# Binding a HicA toxin where grease and charge share a surface

How does a binder hold a surface that is oily and charged at the same time? That is the problem posed by this patch on a HicA family toxin, the toxin half of a type II toxin-antitoxin system. Proline, leucine and isoleucine offer hydrophobic contact, but acidic and basic side chains sit among them. Bury a charge without a partner and the binder pays for it; offer only charge and the oily parts go unused. The site combines helical residues with loop residues, including some near the end of the chain.

The binder is a nanobody, which reaches its target mainly through three loops, CDR1, CDR2 and CDR3. Every structure and outcome below is a model's computed opinion of the interface, not a laboratory measurement.

Target, HicA family toxin: MRLPPELRSITVRELCAALERDGFVLDRQRGSHRVYYNPQDKRRVVIPYHRPGATLPYGTLKGIISDLGWTEEDFKRLKLL

Starting nanobody: QVQLVESGGGLVQAGGSLRLSCAASGYTSGIRFMGWYRQAPGKERELVAGIYSADGDTYYADSVKGRFTISRDNAKNTVYLQMNSLKPEDTAVYYCAAVVFVEGAYRYWGQGTQVTVSS

Here is the predicted structure of the unmutated complex.
Amino acid sequence: MRLPPELRSITVRELCAALERDGFVLDRQRGSHRVYYNPQDKRRVVIPYHRPGATLPYGTLKGIISDLGWTEEDFKRLKLL
Amino acid sequence: QVQLVESGGGLVQAGGSLRLSCAASGYTSGIRFMGWYRQAPGKERELVAGIYSADGDTYYADSVKGRFTISRDNAKNTVYLQMNSLKPEDTAVYYCAAVVFVEGAYRYWGQGTQVTVSS
Repeated sequence: MRLPPELRSITVRELCAALERDGFVLDRQRGSHRVYYNPQDKRRVVIPYHRPGATLPYGTLKGIISDLGWTEEDFKRLKLL
Repeated sequence: QVQLVESGGGLVQAGGSLRLSCAASGYTSGIRFMGWYRQAPGKERELVAGIYSADGDTYYADSVKGRFTISRDNAKNTVYLQMNSLKPEDTAVYYCAAVVFVEGAYRYWGQGTQVTVSS
């Protein structure tokens, strides 16, 4: 899925807030990475968190979104769009 | 909380050029992305060009690459869309938009400016 270009403007902190809105909890943090886990559906995602106020490179963001299975309706529901 | 005012639209012959301007006011420090969308009759609104506040990188739709250029004047909180080599297919209402993040994404729209390209 091609990402809406507007999503590149979100920060890592905002991505993590959206994960929490989608039912994820912070499972653990190791170094500059956070592991988020959704107990409802058992999804797990690793987020680079060394600069939480910065944006992620496009390829990194796209990979994360793809792993999460988020669609455009999810972006709206999660207040990313 | 963000107001956007477009200008520069009009009627132009195919092959011609126009420059659109979008002046932002209000809570401009929170703007993360500004872009130009267009909507032709009977079609969905599409993003044609955008600029990211964090690094100044740009986005262009494939249909306008090489012909349109987005730029920003940070001192005036204004973005511009230089449209060259215009085609009748570029005829649309062009809308400026700004994306702000405050407890989620918020998109603000201008009222739109008509661009008509005659053959």

Residues are numbered sequentially along each chain. Each candidate is compared with the parent sequence, meaning the best design so far.

## Tyrosine in place of Phe101

Problem: Phe101 lies in CDR3. What does adding a hydroxyl group to its aromatic ring do?

Solution: The mutation is predicted to leave binding about unchanged, so the parent sequence stays. Phe101 packs against the target's Ile10 and Glu14. Tyr101 keeps both contacts and adds Leu80. The likely reason for the near tie is that the aromatic ring, common to both residues, does most of the work.

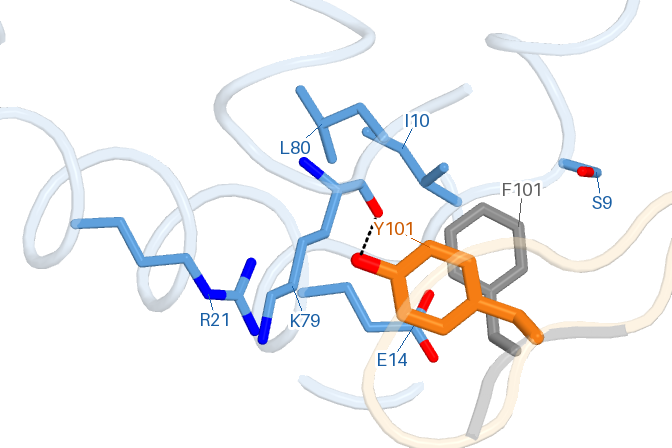
Tyrosine in place of Phe101 near the target's Ile10, Glu14 and Leu80, with the old side chain gray, the new one orange and the target's residues blue. Only one of the repeated predictions is pictured each time, with dashes for its possible hydrogen bonds; some don't hold up in repeat predictions, and the text doesn't count them.

## Leucine in place of Phe101

Problem: Leucine is also hydrophobic, but it has no ring. Can it stand in for Phe101?

Solution: This candidate is predicted to weaken binding, and the parent sequence is kept. The contacts of Phe101 with Ile10 and Glu14 have no confidently modelled replacement. Leucine's lack of a flat aromatic face may be the cause, since tyrosine, which has one, holds its ground here.

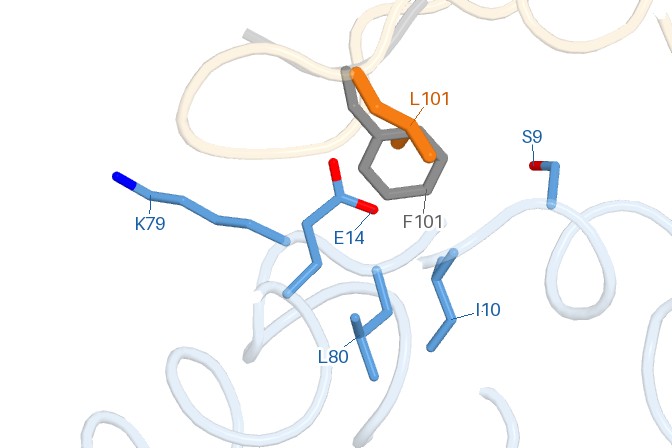
Leucine in place of Phe101, shown with the target's Ile10, Glu14 and Leu80.

## Leucine in place of Ala105

Problem: Ala105, also in CDR3, has a very small side chain. Is there something to gain from a larger hydrophobic one?

Solution: Yes: a predicted gain, and Leu105 joins the parent sequence. Ala105 touches Leu80 and Leu81, and its backbone hydrogen-bonds to that of Lys79. Leu105 instead reaches Glu6, Leu7, Ile10 and Leu81, while its backbone pairs with Leu80. Elsewhere, the binder's Gly104 takes up a backbone hydrogen bond with Lys79, and Arg32 now packs against Ser9. The extra hydrophobic surface probably suits this largely oily pocket.

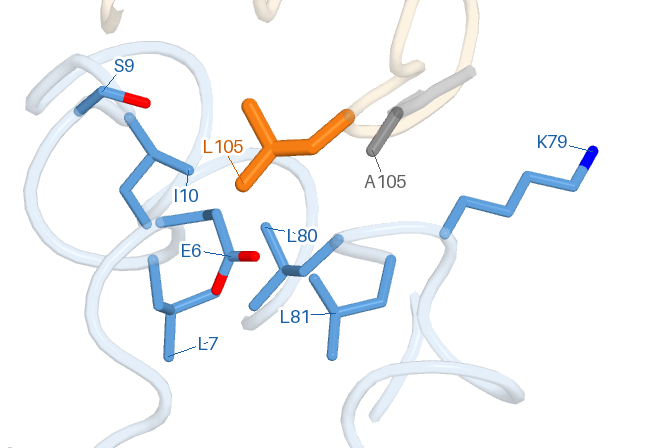
Leucine in place of Ala105 beside the target's Glu6, Leu7, Ile10 and Leu81.

## Leucine in place of Tyr59, leucine in place of Phe101, glycine in place of Arg107

Problem: Three mutations arrive together, one in CDR2 and two in CDR3. Can the interface do without two aromatic rings and a positive charge?

Solution: The combination is predicted to destabilize the complex severely, so the parent sequence stands. Before the change, Tyr59 packs on Pro5, Phe101 on Ile10 and Glu14, and Arg107 forms a salt bridge with Glu6. None of the replacements has a reliably modelled contact. Leu101 was already unfavorable alone in the starting design, but the shares of the other two can't be separated.

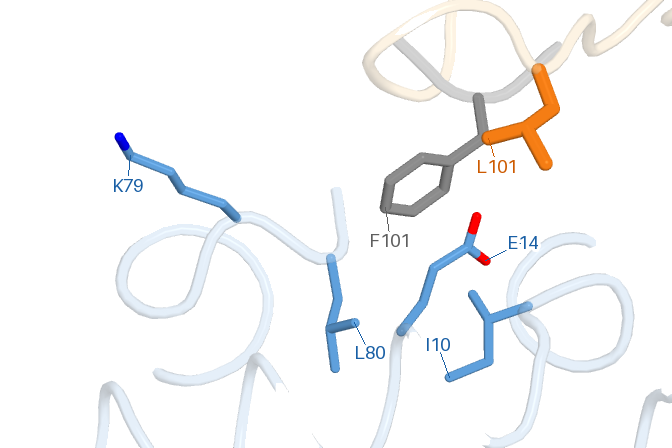
Leucine in place of Phe101, laid onto the earlier design's pose, near the target's Ile10, Glu14 and Lys79.

## Threonine in place of Arg32, arginine in place of Tyr52

Problem: One mutation removes a positive charge from CDR1 and the other adds one to CDR2. Does it matter where the charge sits?

Solution: A large predicted loss follows, and neither mutation is carried forward. Arg32 forms a salt bridge with Glu14, packs on Ser9 and hydrogen-bonds to its backbone. Tyr52 packs on Pro5 and Arg8 and hydrogen-bonds to the backbone of Pro5. The model places neither new side chain with confidence. Charge offers a plausible reason: Thr32 cannot pair with Glu14, and Arg52 brings a positive charge towards the target's own Arg8.

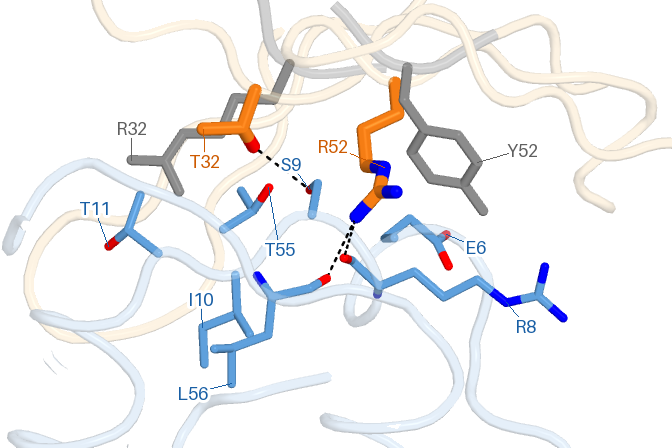
Threonine in place of Arg32 and arginine in place of Tyr52, with the target's Arg8, Ser9 and Ile10.

## Lysine in place of Arg32, glycine in place of Ala54, isoleucine in place of Tyr59

Problem: Lysine preserves the charge in CDR1, while the two CDR2 mutations trim side chains. Is this a gentler set?

Solution: Not according to the model, which predicts much weaker binding; the parent sequence remains. Arg32 loses its well-defined contacts with Ser9 and Glu14, and Tyr59 its packing on Pro5. Ala54 had only a marginal contact with the target's Thr55. Lysine could in principle still pair with Glu14, so the contacts do not reveal which mutation does the damage.

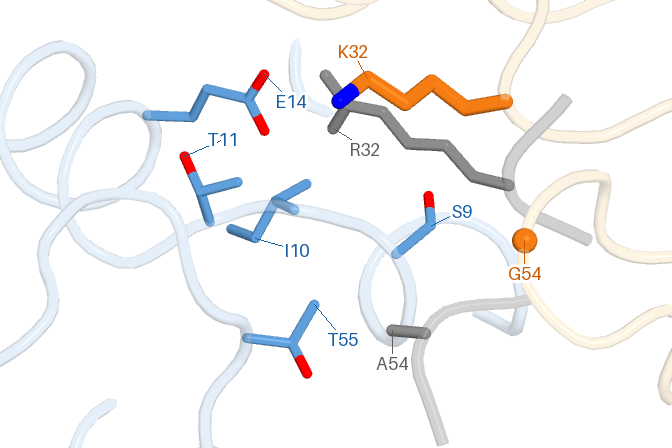
Lysine in place of Arg32 and glycine in place of Ala54, near the target's Ser9, Glu14 and Thr55.

## Tyrosine in place of Phe101, lysine in place of Arg107

Problem: Tyr101 returns, now alongside Leu105 and with a second mutation that swaps one positive charge for another. Does the new setting change the result?

Solution: The pair is predicted to strengthen binding, and both mutations enter the parent sequence. Tyr101 gives up Ile10 but keeps Glu14, and its side chain hydrogen-bonds to the backbone of Lys79. Lys107 retains the salt bridge with Glu6 and also packs against it. The added polar contact may help, though the two contributions cannot be told apart.

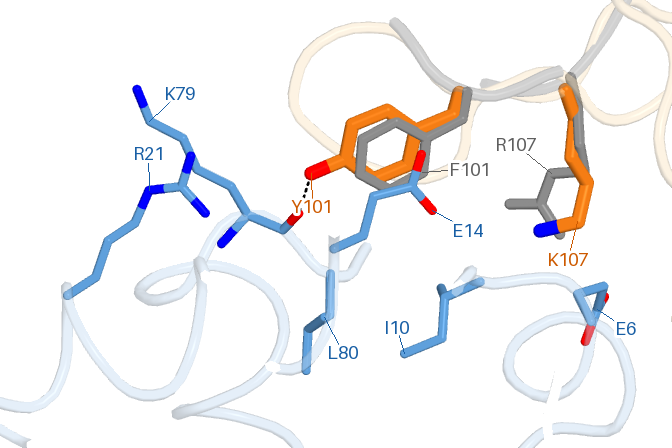
Tyrosine in place of Phe101 and lysine in place of Arg107, with the target's Glu6, Glu14 and Lys79.

## Phenylalanine in place of Lys107

Problem: What if position 107 in CDR3 trades its positive charge for an aromatic ring?

Solution: This is another predicted gain, and Phe107 becomes part of the parent sequence. Lys107 both packs on Glu6 and forms a salt bridge with it; Phe107 keeps only the packing. Losing a salt bridge would not normally suggest an improvement, and the listed contacts do not explain this one.

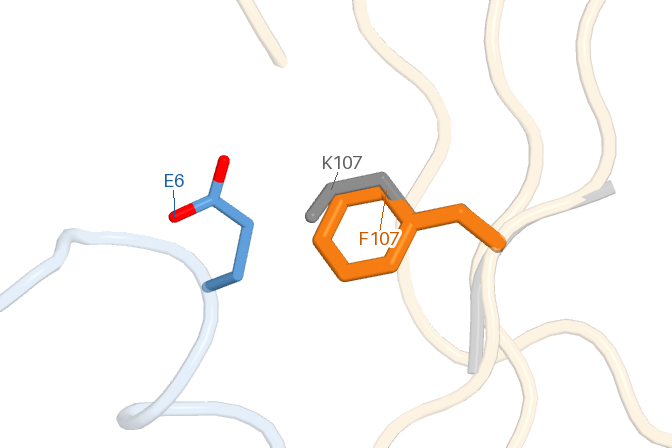
Phenylalanine in place of Lys107 beside the target's Glu6.

## Leucine in place of Gly104

Problem: A larger side chain helped at position 105. Does the same idea work next door, where glycine has no side chain at all?

Solution: Here the mutation is predicted to weaken binding drastically, so Gly104 stays. Its backbone hydrogen bond with that of Lys79 is no longer confidently modelled. The bulk of leucine probably does not fit where glycine lets the chain come close.

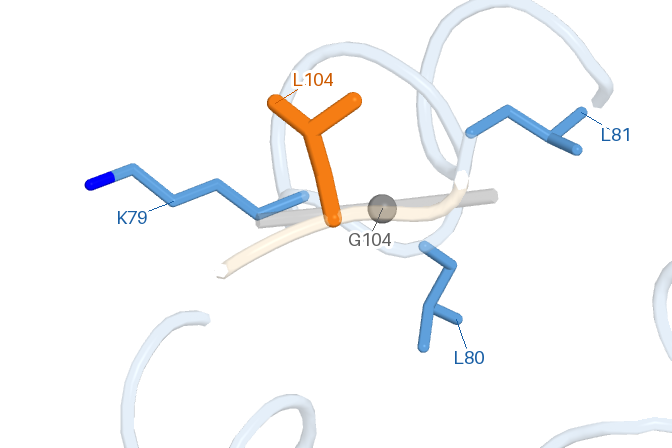
Leucine in place of Gly104, near the target's Lys79, Leu80 and Leu81.

## Histidine in place of Tyr52, aspartate in place of Tyr59

Problem: Two CDR2 tyrosines give way to smaller, more polar residues. Might they suit the basic residues nearby?

Solution: The candidate is predicted to destabilize the complex greatly, and the parent sequence is unchanged. Tyr52 packs on Pro5 and Arg8 and hydrogen-bonds to the backbone of Pro5; His52 keeps only Arg8. Tyr59 packs on Pro5 and hydrogen-bonds to Arg2; Asp59 keeps only Pro5. Tyr101 regains Ile10, which evidently does not compensate. A weaker hold on Pro5 is a reasonable suspect, but the mutations were not separated.

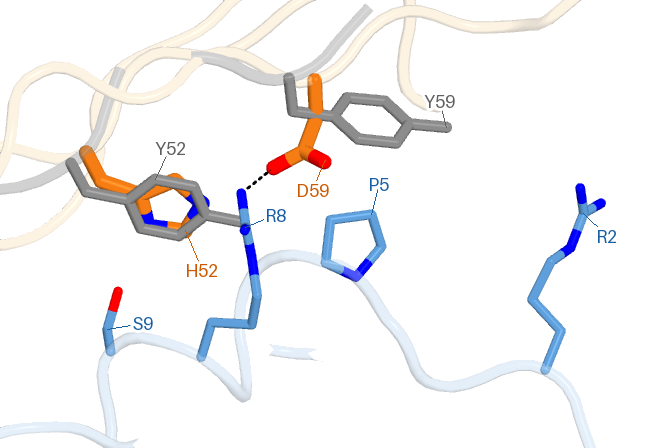
Histidine in place of Tyr52 and aspartate in place of Tyr59, around the target's Arg2, Pro5 and Arg8.

## Serine in place of Arg32, leucine in place of Tyr52, phenylalanine in place of Leu105

Problem: This set touches all three loops, removing a charge, removing a ring and adding a ring. Does the balance hold?

Solution: It is predicted to weaken binding by a wide margin, and nothing is carried forward. Confident contacts disappear at all three positions: Arg32 with Ser9 and Glu14, Tyr52 with Pro5 and Arg8, and Leu105 with its hydrophobic neighbors. Serine's lack of charge could explain part of the loss, but Phe105 cannot be judged from this mixture.

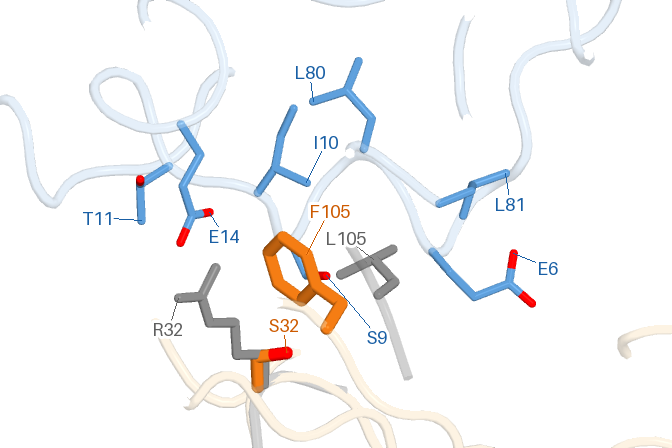
Serine in place of Arg32 and phenylalanine in place of Leu105, laid onto the earlier design's pose, near the target's Glu6, Ile10 and Glu14.

## Asparagine in place of Tyr101

Problem: Asparagine can hydrogen-bond, but it is small and has no ring. Is polarity enough at position 101?

Solution: Apparently not: there is a large predicted loss, and Tyr101 remains. Its packing on Glu14 and its hydrogen bond to the backbone of Lys79 both lack a confident replacement. As with leucine, the missing aromatic ring is the likely reason.

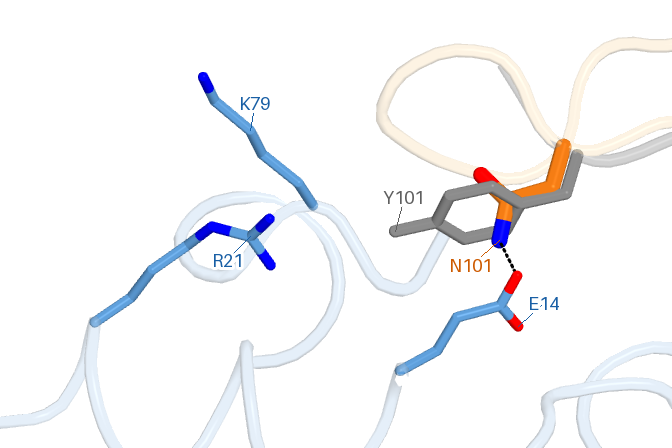
Asparagine in place of Tyr101, with the target's Glu14 and Lys79.

## Isoleucine in place of Met34, glutamate in place of Asp57, lysine in place of Tyr106

Problem: Of these mutations, in CDR1, CDR2 and CDR3, the middle one simply lengthens an acidic side chain. Can such a modest set matter?

Solution: Together they are predicted to stabilize the complex, and all three join the parent sequence. Asp57 and Glu57 both form a salt bridge with Arg8. Positions 34 and 106 have no steady target contact before or after. The contacts therefore leave the gain unexplained, and no single mutation can claim it.

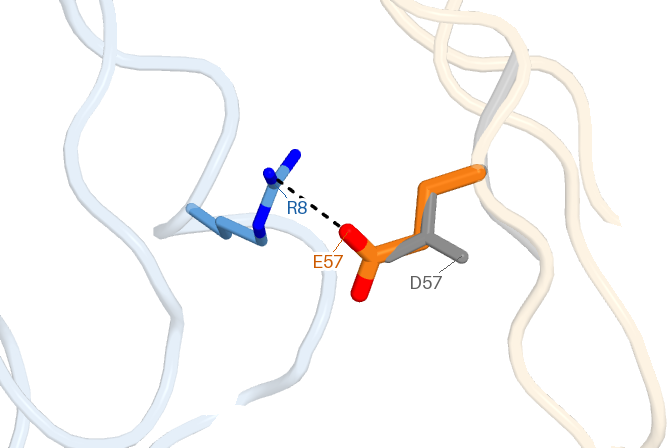
Glutamate in place of Asp57, facing the target's Arg8.

## Serine in place of Gly30, methionine in place of Ile34, aspartate in place of Glu103

Problem: Position 34 goes back to methionine, while an acidic residue in CDR3 becomes shorter and Gly30 in CDR1 gains a small side chain. Does any of this register?

Solution: Hardly: predicted binding is about the same, and the parent sequence stays. Glu103 forms a salt bridge with Lys79, whereas Asp103 only packs against it, perhaps because its side chain is shorter. Positions 30 and 34 make no steady target contact in either version.

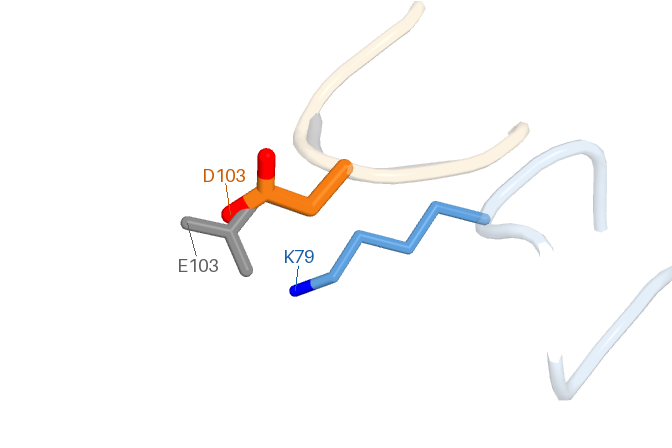
Aspartate in place of Glu103, next to the target's Lys79.

## Serine in place of Glu103

Problem: What if the acidic group at position 103 is removed entirely?

Solution: The predicted change is again negligible, and Glu103 is retained. The salt bridge with Lys79 gives way to a fleeting contact from Ser103. A plausible reading is that this charge pair adds little to the modelled binding.

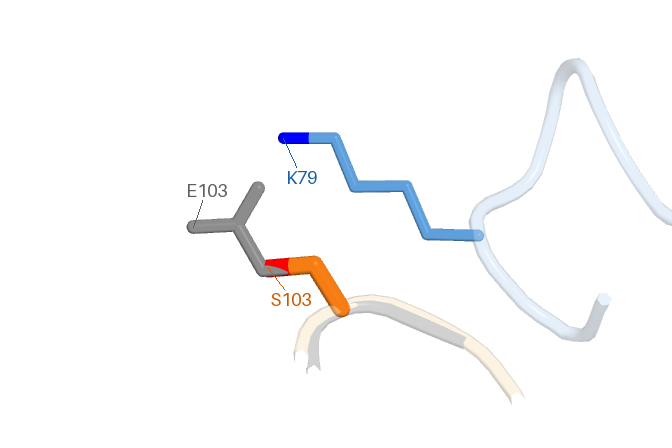
Serine in place of Glu103, near the target's Lys79.

## Arginine in place of Val102, lysine in place of Phe107

Problem: Lysine returns to position 107, joined by a new positive charge at position 102. Does the earlier preference for phenylalanine hold?

Solution: The candidate is predicted to bind about as well as the parent sequence, which is not replaced. Lys107 packs on Glu6 as Phe107 does and restores the salt bridge, while Tyr101 also touches Ile10. Arg102, like Val102, has no steady contact. Any advantage of phenylalanine is therefore not clear-cut, although Arg102 might be masking it.

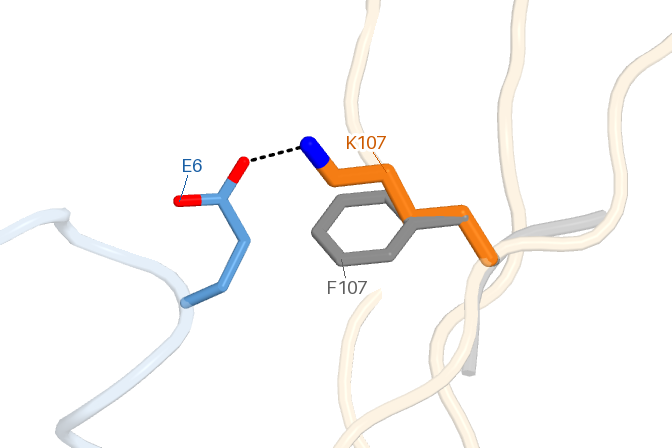
Lysine in place of Phe107, beside the target's Glu6.

## The final design

The best design overall is the parent sequence that came out of the isoleucine 34, glutamate 57 and lysine 106 candidate. It also carries Tyr101, Leu105 and Phe107, and it shows a large predicted gain over the starting nanobody.

Final nanobody: QVQLVESGGGLVQAGGSLRLSCAASGYTSGIRFIGWYRQAPGKERELVAGIYSADGETYYADSVKGRFTISRDNAKNTVYLQMNSLKPEDTAVYYCAAVVYVEGLKFYWGQGTQVTVSS

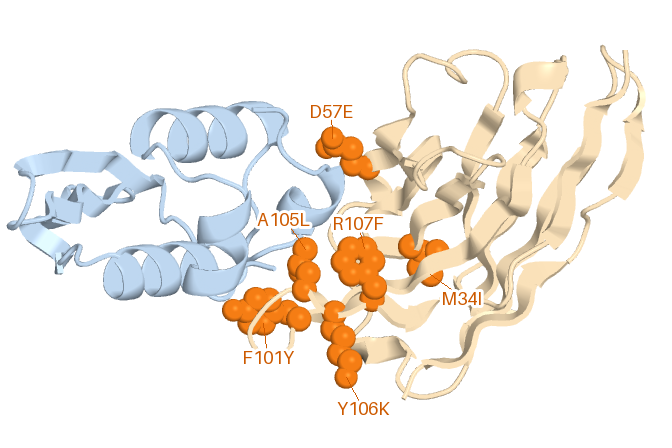
The whole final complex, with the target pale blue, the binder pale orange and the side chains that differ from the start shown as orange spheres.

## What this target wants from a binder

The predictions favor a CDR3 that combines shape with hydrophobic contact. Position 101 wants an aromatic residue: phenylalanine and tyrosine come out about even in the starting design, while leucine and asparagine each cause a predicted loss on their own. Position 105 favors leucine over alanine, reaching the oily surface around Leu7, Ile10 and Leu81. Position 104 favors glycine, and the bulk of leucine there is best avoided. Position 107 accepts phenylalanine or lysine against Glu6, with only a soft preference between them.

In CDR1, the predictions favor keeping Arg32, which answers Glu14 and Ser9. In CDR2, they favor Tyr52 and Tyr59 against Pro5, and an acidic residue at position 57 to pair with Arg8. Every candidate that replaced Arg32, Tyr52 or Tyr59 fared much worse, but always with several mutations at once, so the evidence for each position is suggestive rather than isolated.

Not every visible contact carries weight. Position 103 tolerates losing its salt bridge with Lys79, so a new charge pair alone is no promise of stronger predicted binding. The safer course is to protect the aromatic contacts, Arg32 and the close approach at Gly104, then fill oily space where a small side chain leaves room.